Side-chain swaps in a minibinder against a Periweissella GxxExxY protein

A loop tyrosine, flanked by acidic residues and leucines, marked one end of the binding site on the target, a GxxExxY protein from Periweissella (the sequence may cover only one domain). The rest of the site was largely helical. A 75-residue minibinder was altered stepwise, and each design was compared with the running best. All structures and binding effects came from computational models and their evaluation, with nothing measured.

Target: MTQPMIQLSTLVHATQSDSLLDIFLKVNNVSYLNNKAKARVEAKALAGLARQLLRLPNFSIAKQGGYILNFAITFKIREEFDVLRFSKDTVLNIELKSQFPRKSSIIEQLRRHKVILDTLGKQTIICSFVRQENKLYLLKNDHLIQISFRQLSNLIAEDYLLENELATIQVPDKKDVNQRYLSKIINRRKRLRFTIKK

Starting binder: MDEKEELAAVSFFFARSFRLELAFRRRSGASSSRLRRFRRENVRKFRRNVLKNYGSTDAARRFVRRFRRSVFRRR

The predicted pose of the binder on its target:
């Protein structure tokens, strides 16, 4: 996997104007399928989260780097990850929402991301930032829980993988990911049908 | 924003990213040879990006030379 990594304080600086942000996105090869307006919205949402984190004493300079925007798996099922950050022992996924979506929709998306990312054999940390609310939601035990910015900062590893180290990460086989995803969906539907019948 | 202003912004982004990541690599105990390789890689990355996006104009070449000097400057 070879994707430019961004540094959050530099992104925050770039949001001072749309022209500067467009240059930042261009030079970091951030592509949102030829949709500049979407790219700006998501970059601004991440910058909003970054501003909250940058105020925290436990958000060290090491935690500011290593962020990958708009990573997609496009083999059999297209799955997009808004923000990824890899460390030796963890993978962080942050989904950026302008407003709170339907709860079932956001949980299902984050569960799909967890199934895929769990194949990497690292601790997965899956969350969503909702810009309109200025709130974070962590996926824990298949449920959303609201967490603070300090709690997210504590979950972010002090290390991140460098470009040459990222190249050694094996992208999961889409076949294996689909099988795990389908199993999770089937088990959830069995539980829902049982509950509804009661 | 004109081309020179864009080149200045690009130079700033690359320089900031370089300085912050350099500080991180030094803090993590990277060897002198790995840091020198990192400096070379950043100059190549900047040059490729500038030439791809702005062409091989006199202005673009000037900014690449300035960036190289700043990356290898001691102190």
């Amino acid at each position: 996997m070879t994707q430019p990594m961004i540094q959050l304080s530099t992104l925050v600086h770039a949001t001072q104007s749309d022209s500067l942000l467009d240059i930042f996105l261009k030079v970091n090869n951030v592509s949102y399928l030829n949709n500049k307006a979407k790219a700006r919205v998501e970059a601004k949402a991440l910058a909003g989260l970054a501003r909250q984190l940058l105020r925290l004493p436990n958000f060290s300079i090491a935690k500011q780097g290593g962020y990958i925007l708009n990573f997609a798996i496009t083999f059999k099922i297209r799955e997009e990850f808004d923000v990824l950050r890899f460390s030796k022992d963890t993978v962080l996924n942050i989904e950026l929402k302008s407003q709170f979506p339907r709860k079932s929709s956001i949980i299902e998306q984050l569960r799909r991301h967890k199934v895929i990312l769990d194949t990497l054999g690292k601790q997965t940390i899956i969350c969503s930032f909702v810009r309109q609310e200025n709130k974070l939601y962590l996926l824990k035990n298949d449920h959303l829980i609201q967490i603070s910015f300090r709690q997210l900062s504590n979950l972010i590893a002090e290390d991140y993988l460098l470009e040459n180290e990222l190249a050694t990460i094996q992208v999961p086989d889409k076949k294996d990911v689909n099988q795990r995803y389908l199993s999770k969906i089937i088990n959830r539907r069995k539980r829902l049908r049982f509950t509804i019948k009661k | 924003m004109d081309e020179k202003e864009e080149l200045a912004a690009v130079s700033f982004f690359f320089a900031r990213s370089f300085r912050l990541e350099l500080a991180f690599r030094r803090r993590s105990g990277a060897s002198s040879s790995r840091l020198r390789r990192f400096r070379r890689e950043n100059v190549r990355k900047f040059r490729r990006n500038v030439l791809k996006n702005y062409g091989s104009t006199d202005a673009a070449r000037r900014f690449v030379r300035r960036f190289r000097r700043s990356v290898f400057r001691r102190r």

The binder's first helix ran along the site, with F13 against target T10, A14, I23 and F24, and its own F24 against target A62, Y160 and L162. Its second helix reached target K26 and V27. All swaps below refer to the binder.

1. E6L was expected to reduce affinity sharply. Binder E6 had packed against target I23, and with leucine the complex could not be modelled reliably. Leucine would ordinarily suit an isoleucine neighbour, so the old contact did not explain the loss, although the position may prefer a long side chain with a polar tip.

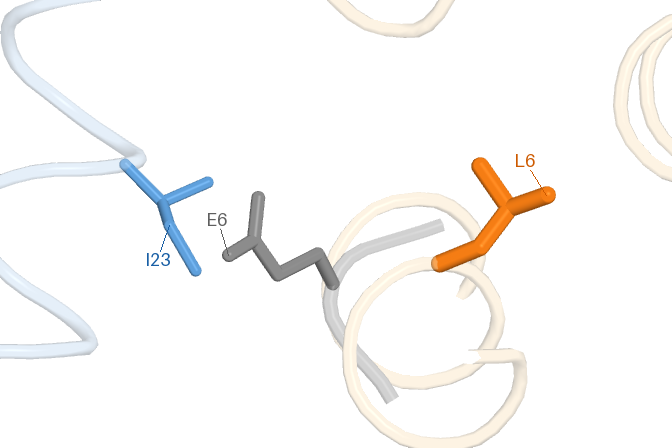
E6L overlaid on the earlier design's pose beside target I23, with the old side chain gray, the new one orange and target residues blue. Throughout, dashed lines are the polar contacts of just the one model drawn; the description keeps to bonds found in a majority of the models.

2. For F13I/N49I/Y54W, the predicted effect was negative. Binder F13 had spanned target T10, A14, I23 and F24, whereas the shorter isoleucine reached only target F24. Binder I49 still packed on target V27 but could not make the asparagine's hydrogen bond to its backbone. At position 54, a glancing contact with target K26 faded. The lost packing at position 13 was a plausible cause, but the swaps were not separated.

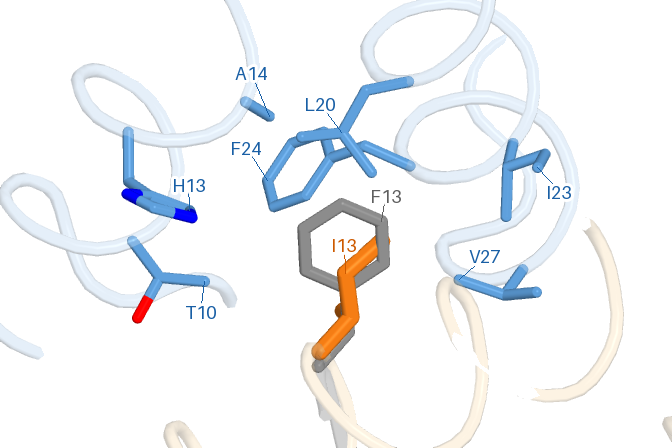
F13I among target T10, A14, I23 and F24.

3. R16E left predicted affinity about the same. The arginine had packed against and hydrogen-bonded to target S9 and T10, while glutamate kept only the packing on T10. Tolerance of both the charge reversal and the lost bonds suggested that these polar contacts contributed little on balance.

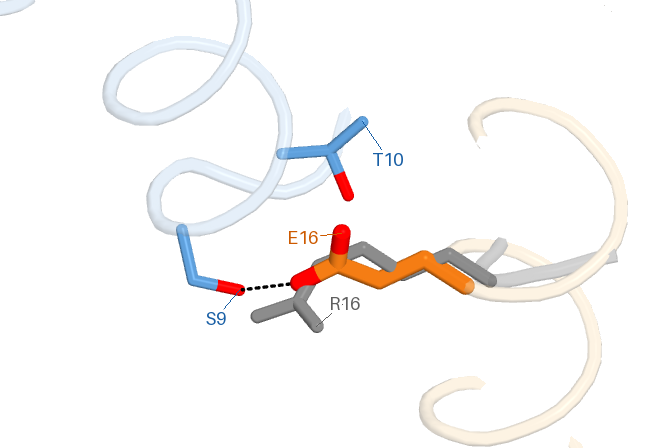
R16E beside target S9 and T10.

4. E21Q had no clear predicted effect. The glutamate had only grazed target Y160 and L162, and the similarly sized, uncharged glutamine grazed Y160 alone. Elsewhere, binder R16 stopped packing on target S9, and binder N49 on target V27. Neither those contacts nor the charge at position 21 appeared essential.

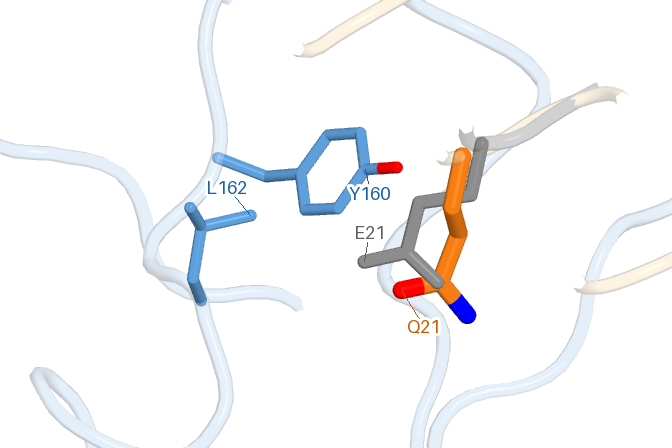
E21Q near target Y160 and L162.

5. L20E was expected to reduce affinity. Binder L20 had packed on target Q7, and glutamate kept that contact while adding a hydrogen bond to the same residue. The new bond may not have repaid the cost of drawing a charged group out of water into a place that leucine had filled.

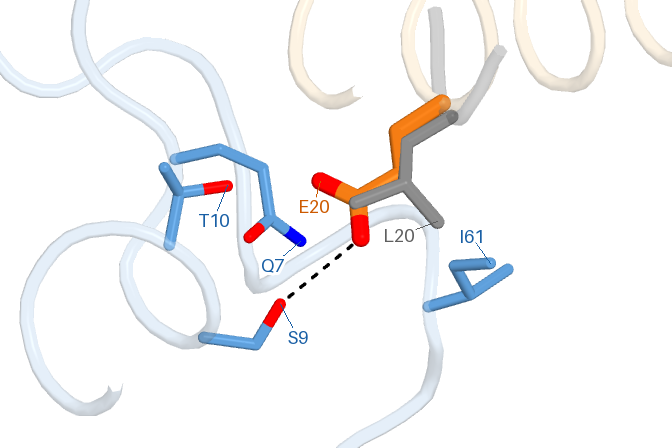
L20E with target Q7, S9, T10 and I61.

6. The predicted effect of V10T/F13V/F24S was strongly negative, and no dependable binding pose emerged. Threonine put a hydroxyl where binder V10 had met target V27, while valine and serine removed the rings that had covered the target's helical patch and its Y160 loop. The combined loss of nonpolar surface probably undermined the interface, though no single swap could be blamed.

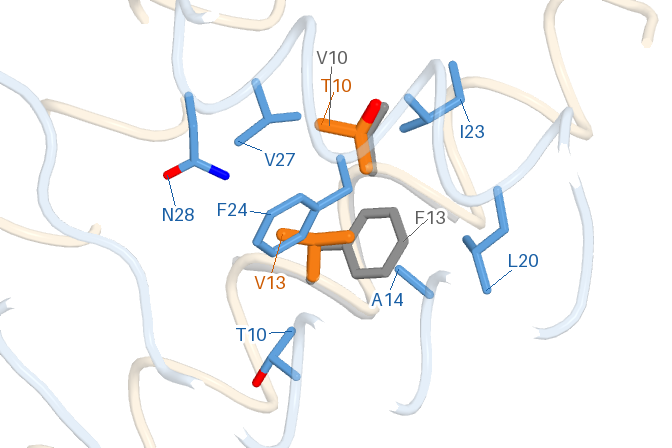
F13V and V10T near target T10, A14, I23, F24 and V27.

7. With R25H, predicted affinity was essentially unchanged. The arginine had rested on target L162, whereas the shorter histidine found no lasting partner. Binder F24 also lost its packing on target Y160 in this model. Position 25 therefore seemed peripheral, and the starting design remained the running best.

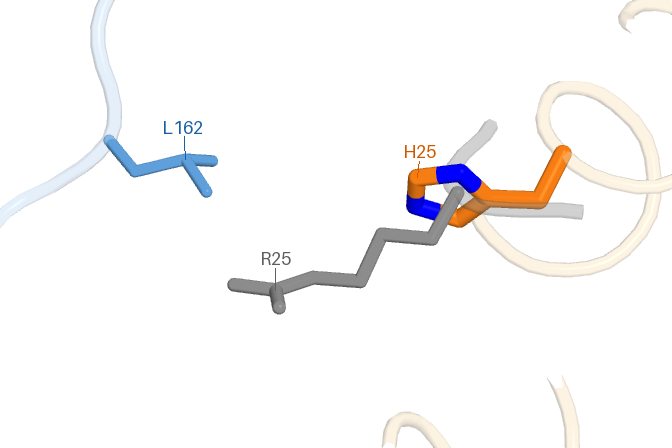
R25H beside target L162.

8. M1V/V10M/L20I had a negative predicted effect. Binder M1 had packed on target I23, but valine only brushed target S19. Methionine at position 10 kept the contact with target V27, and isoleucine at position 20 kept target Q7 while adding I61. Binder N49 no longer packed on V27. Each replacement was hydrophobic, so shape or helix preference may have mattered, but the contacts did not identify the cause.

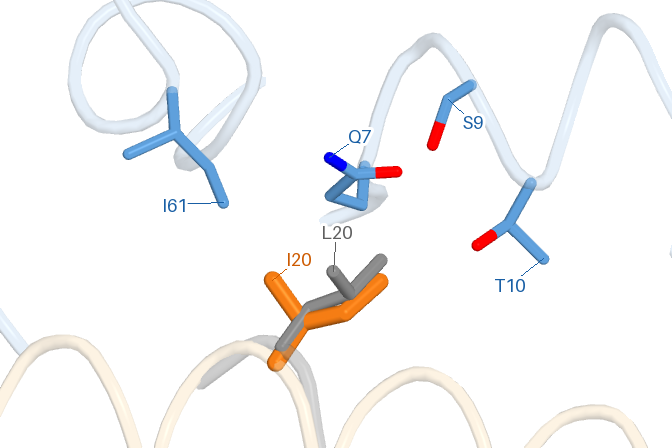
L20I with target Q7, S9, T10 and I61.

9. A9F was expected to lower affinity. The alanine's methyl group had sat against target I23, whereas the phenylalanine ring packed on target L20 instead. This exchange suggested that the close approach to I23 suited a small residue and left too little room for a ring.

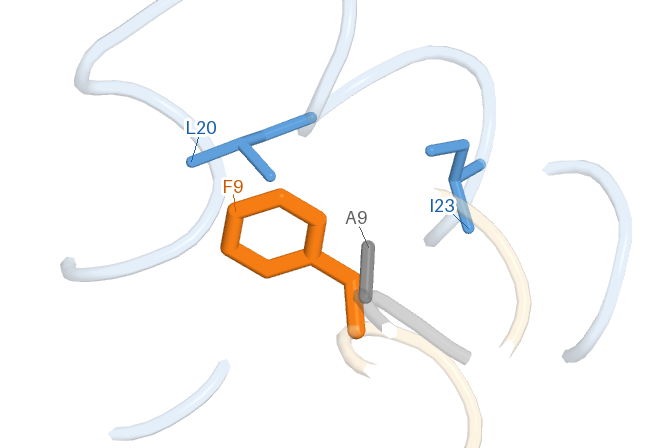
A9F beside target L20 and I23.

10. S28R was expected to enhance affinity, and the design became the running best. Serine had made no consistent contact with the target. Arginine hydrogen-bonded to the backbone of target Y160, packed on L162 and formed a salt bridge with E165. Its length and positive charge apparently suited this acidic stretch. The gain came despite lost packing of binder R16 on target S9 and of binder N49 on target V27.

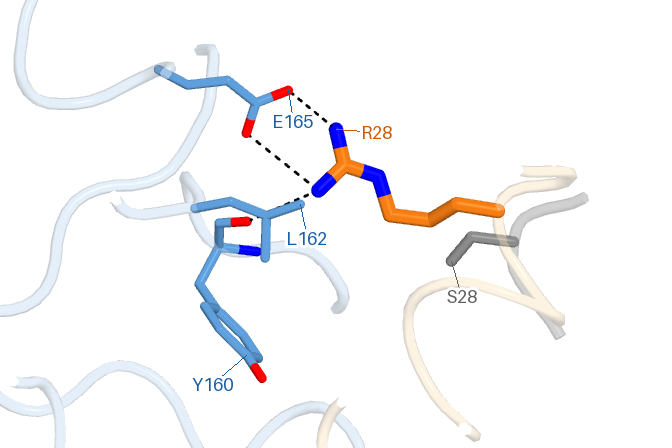
S28R with target Y160, L162 and E165.

11. For F24Q, the predicted effect was negative. In the running best, binder F24 had packed on target A62, D159, Y160 and L162. Glutamine kept Y160 and L162 and hydrogen-bonded to both the side chain and backbone of Y160, but lost A62 and D159. The added bonds seemed a poor substitute for the broad face of an aromatic ring.

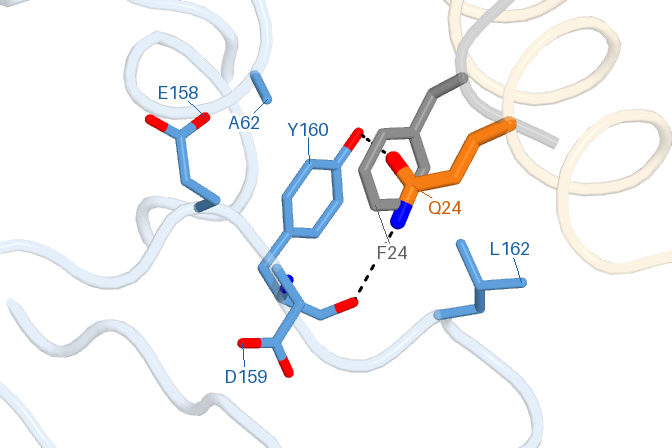
F24Q among target A62, D159, Y160 and L162.

12. E6K/F24Y/K45R had a positive predicted effect, and all three swaps were carried forward. Binder K6 packed on target I23 as glutamate had, consistent with a long, polar-tipped residue of either charge fitting there. Tyrosine at position 24 kept a ring against target Y160 and L162 and added a hydrogen bond to the Y160 backbone, though packing on A62 and D159 dropped away. Binder R45 preserved the lysine's salt bridge with target E163. Elsewhere, binder M1 gained packing on target S19, and binder N53 a hydrogen bond to target K26. Pairing a ring with a hydrogen bond was a plausible benefit, but the gain belonged to the swaps as a group.

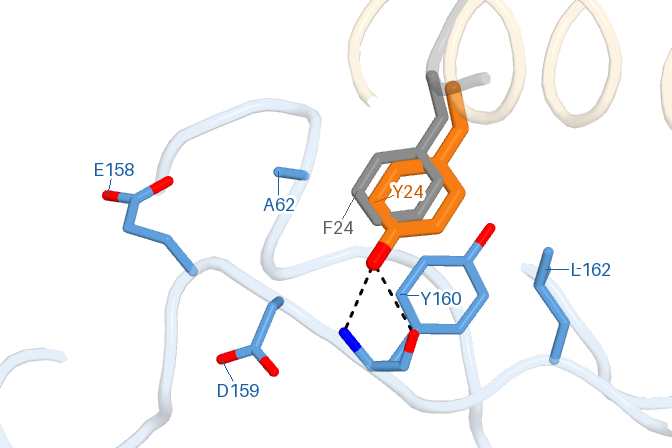
F24Y among target A62, D159, Y160 and L162.

13. F13M was expected to reduce affinity. Methionine reached the same target residues as phenylalanine (T10, A14, L20, I23 and F24), and binder M1 even gained contact with target L20. The contacts alone thus did not account for the decline. A flat, rigid ring may have filled this patch better than a flexible chain, in keeping with the poor predictions for the designs carrying isoleucine or valine here.

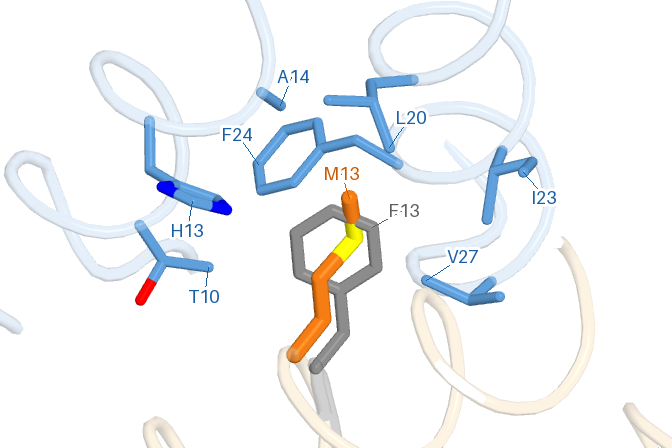
F13M among target T10, A14, L20, I23 and F24.

14. The predicted effect of N49F was positive, making this design the running best. By this stage the asparagine had only slight contact with target V27. Phenylalanine packed on both V27 and K26, while binder N53 gave up its packing on K26. The ring probably covered the valine and the nonpolar stem of the lysine. Isoleucine in design 2 had reached only V27, but its accompanying swaps prevented a direct comparison.

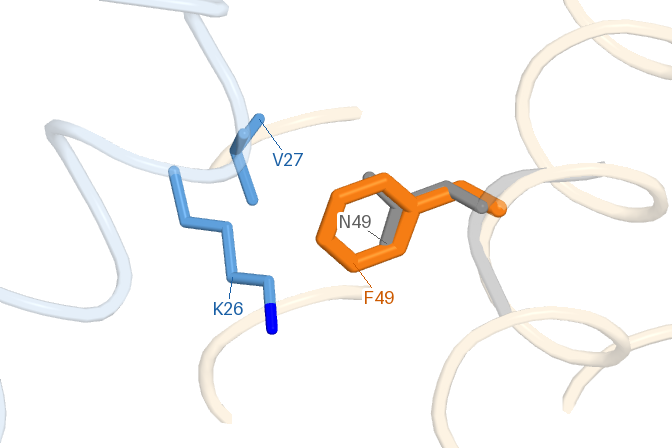
N49F beside target K26 and V27.

15. R16D made no appreciable difference to predicted affinity. Aspartate retained packing and hydrogen bonding with target T10 but lost the arginine's bond to S9. Together with R16E, this indicated that position 16 tolerated polar residues of different lengths and either charge.

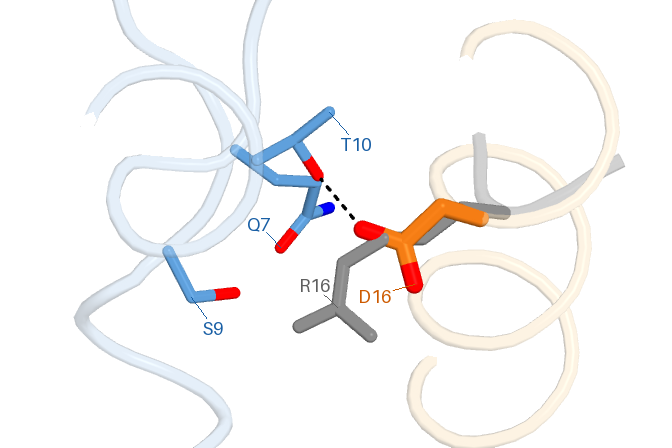
R16D near target Q7, S9 and T10.

16. Y24K was expected to reduce affinity severely. In the running best, the tyrosine had packed on target D159, Y160 and L162 and hydrogen-bonded to the Y160 backbone. With lysine, the model gave no trustworthy pose. Although acidic target residues lay nearby, positive charge apparently could not replace the ring, in agreement with the predicted loss for glutamine.

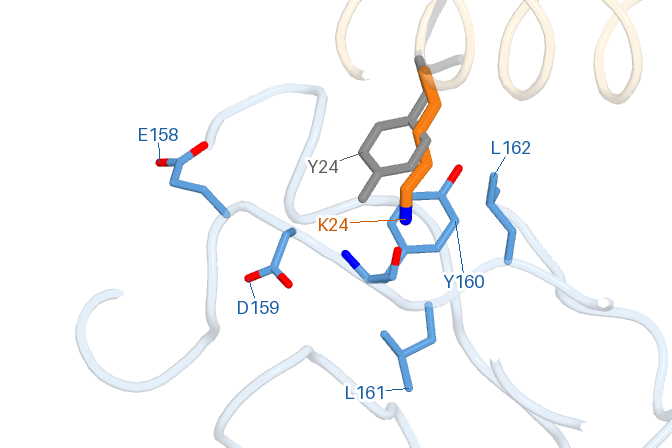
Y24K overlaid on the earlier design's pose beside target D159, Y160 and L162.

17. S17Q was predicted to be roughly neutral and was not kept. Serine had lacked a stable target contact, whereas glutamine packed on target Q7 and T10 and hydrogen-bonded to target N28. Binder Y24 also gained packing on target A62. Why these additions brought no benefit was unclear, though the cost of ordering and dehydrating a polar side chain may have offset them.

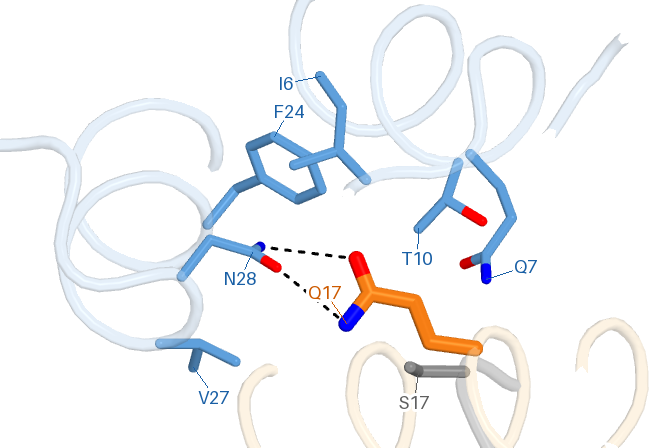
S17Q with target Q7, T10 and N28.

Design 14 was the best overall, differing from the start by E6K/F24Y/S28R/K45R/N49F. Its interface was modelled with confidence, and its predicted binding was far better than that of the starting design. The contacts made by binder R28 on its introduction were not evident in this final model, so their persistence was uncertain.

Final binder: MDEKEKLAAVSFFFARSFRLELAYRRRRGASSSRLRRFRRENVRRFRRFVLKNYGSTDAARRFVRRFRRSVFRRR

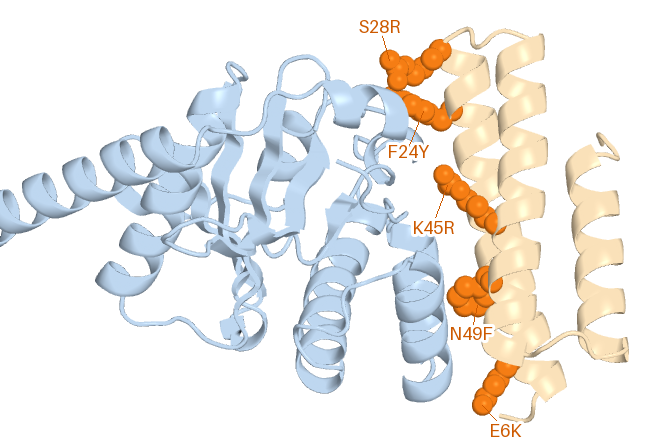
The final complex, with the target pale blue, the binder pale orange and the side chains that differ from the start as orange spheres.

For this target, the predictions favored aromatic rings at three binder positions: phenylalanine at 13 against the target patch around I23 and F24, tyrosine or phenylalanine at 24 against target Y160 and L162, and phenylalanine at 49 over target K26 and V27. They also favored arginine at 28, within reach of the target's acidic stretch. Around these, the preferred designs had a small residue at 9, leucine at 20, a long charged residue at 6 and a basic residue at 45 facing target E163. Binder positions 16, 17, 21 and 25 tolerated the polar swaps tried. The predictions argued against leucine at 6, bulk at 9, an acid at 20 and loss of the ring at 13 or 24, and extra hydrogen bonds alone did not ensure higher predicted affinity.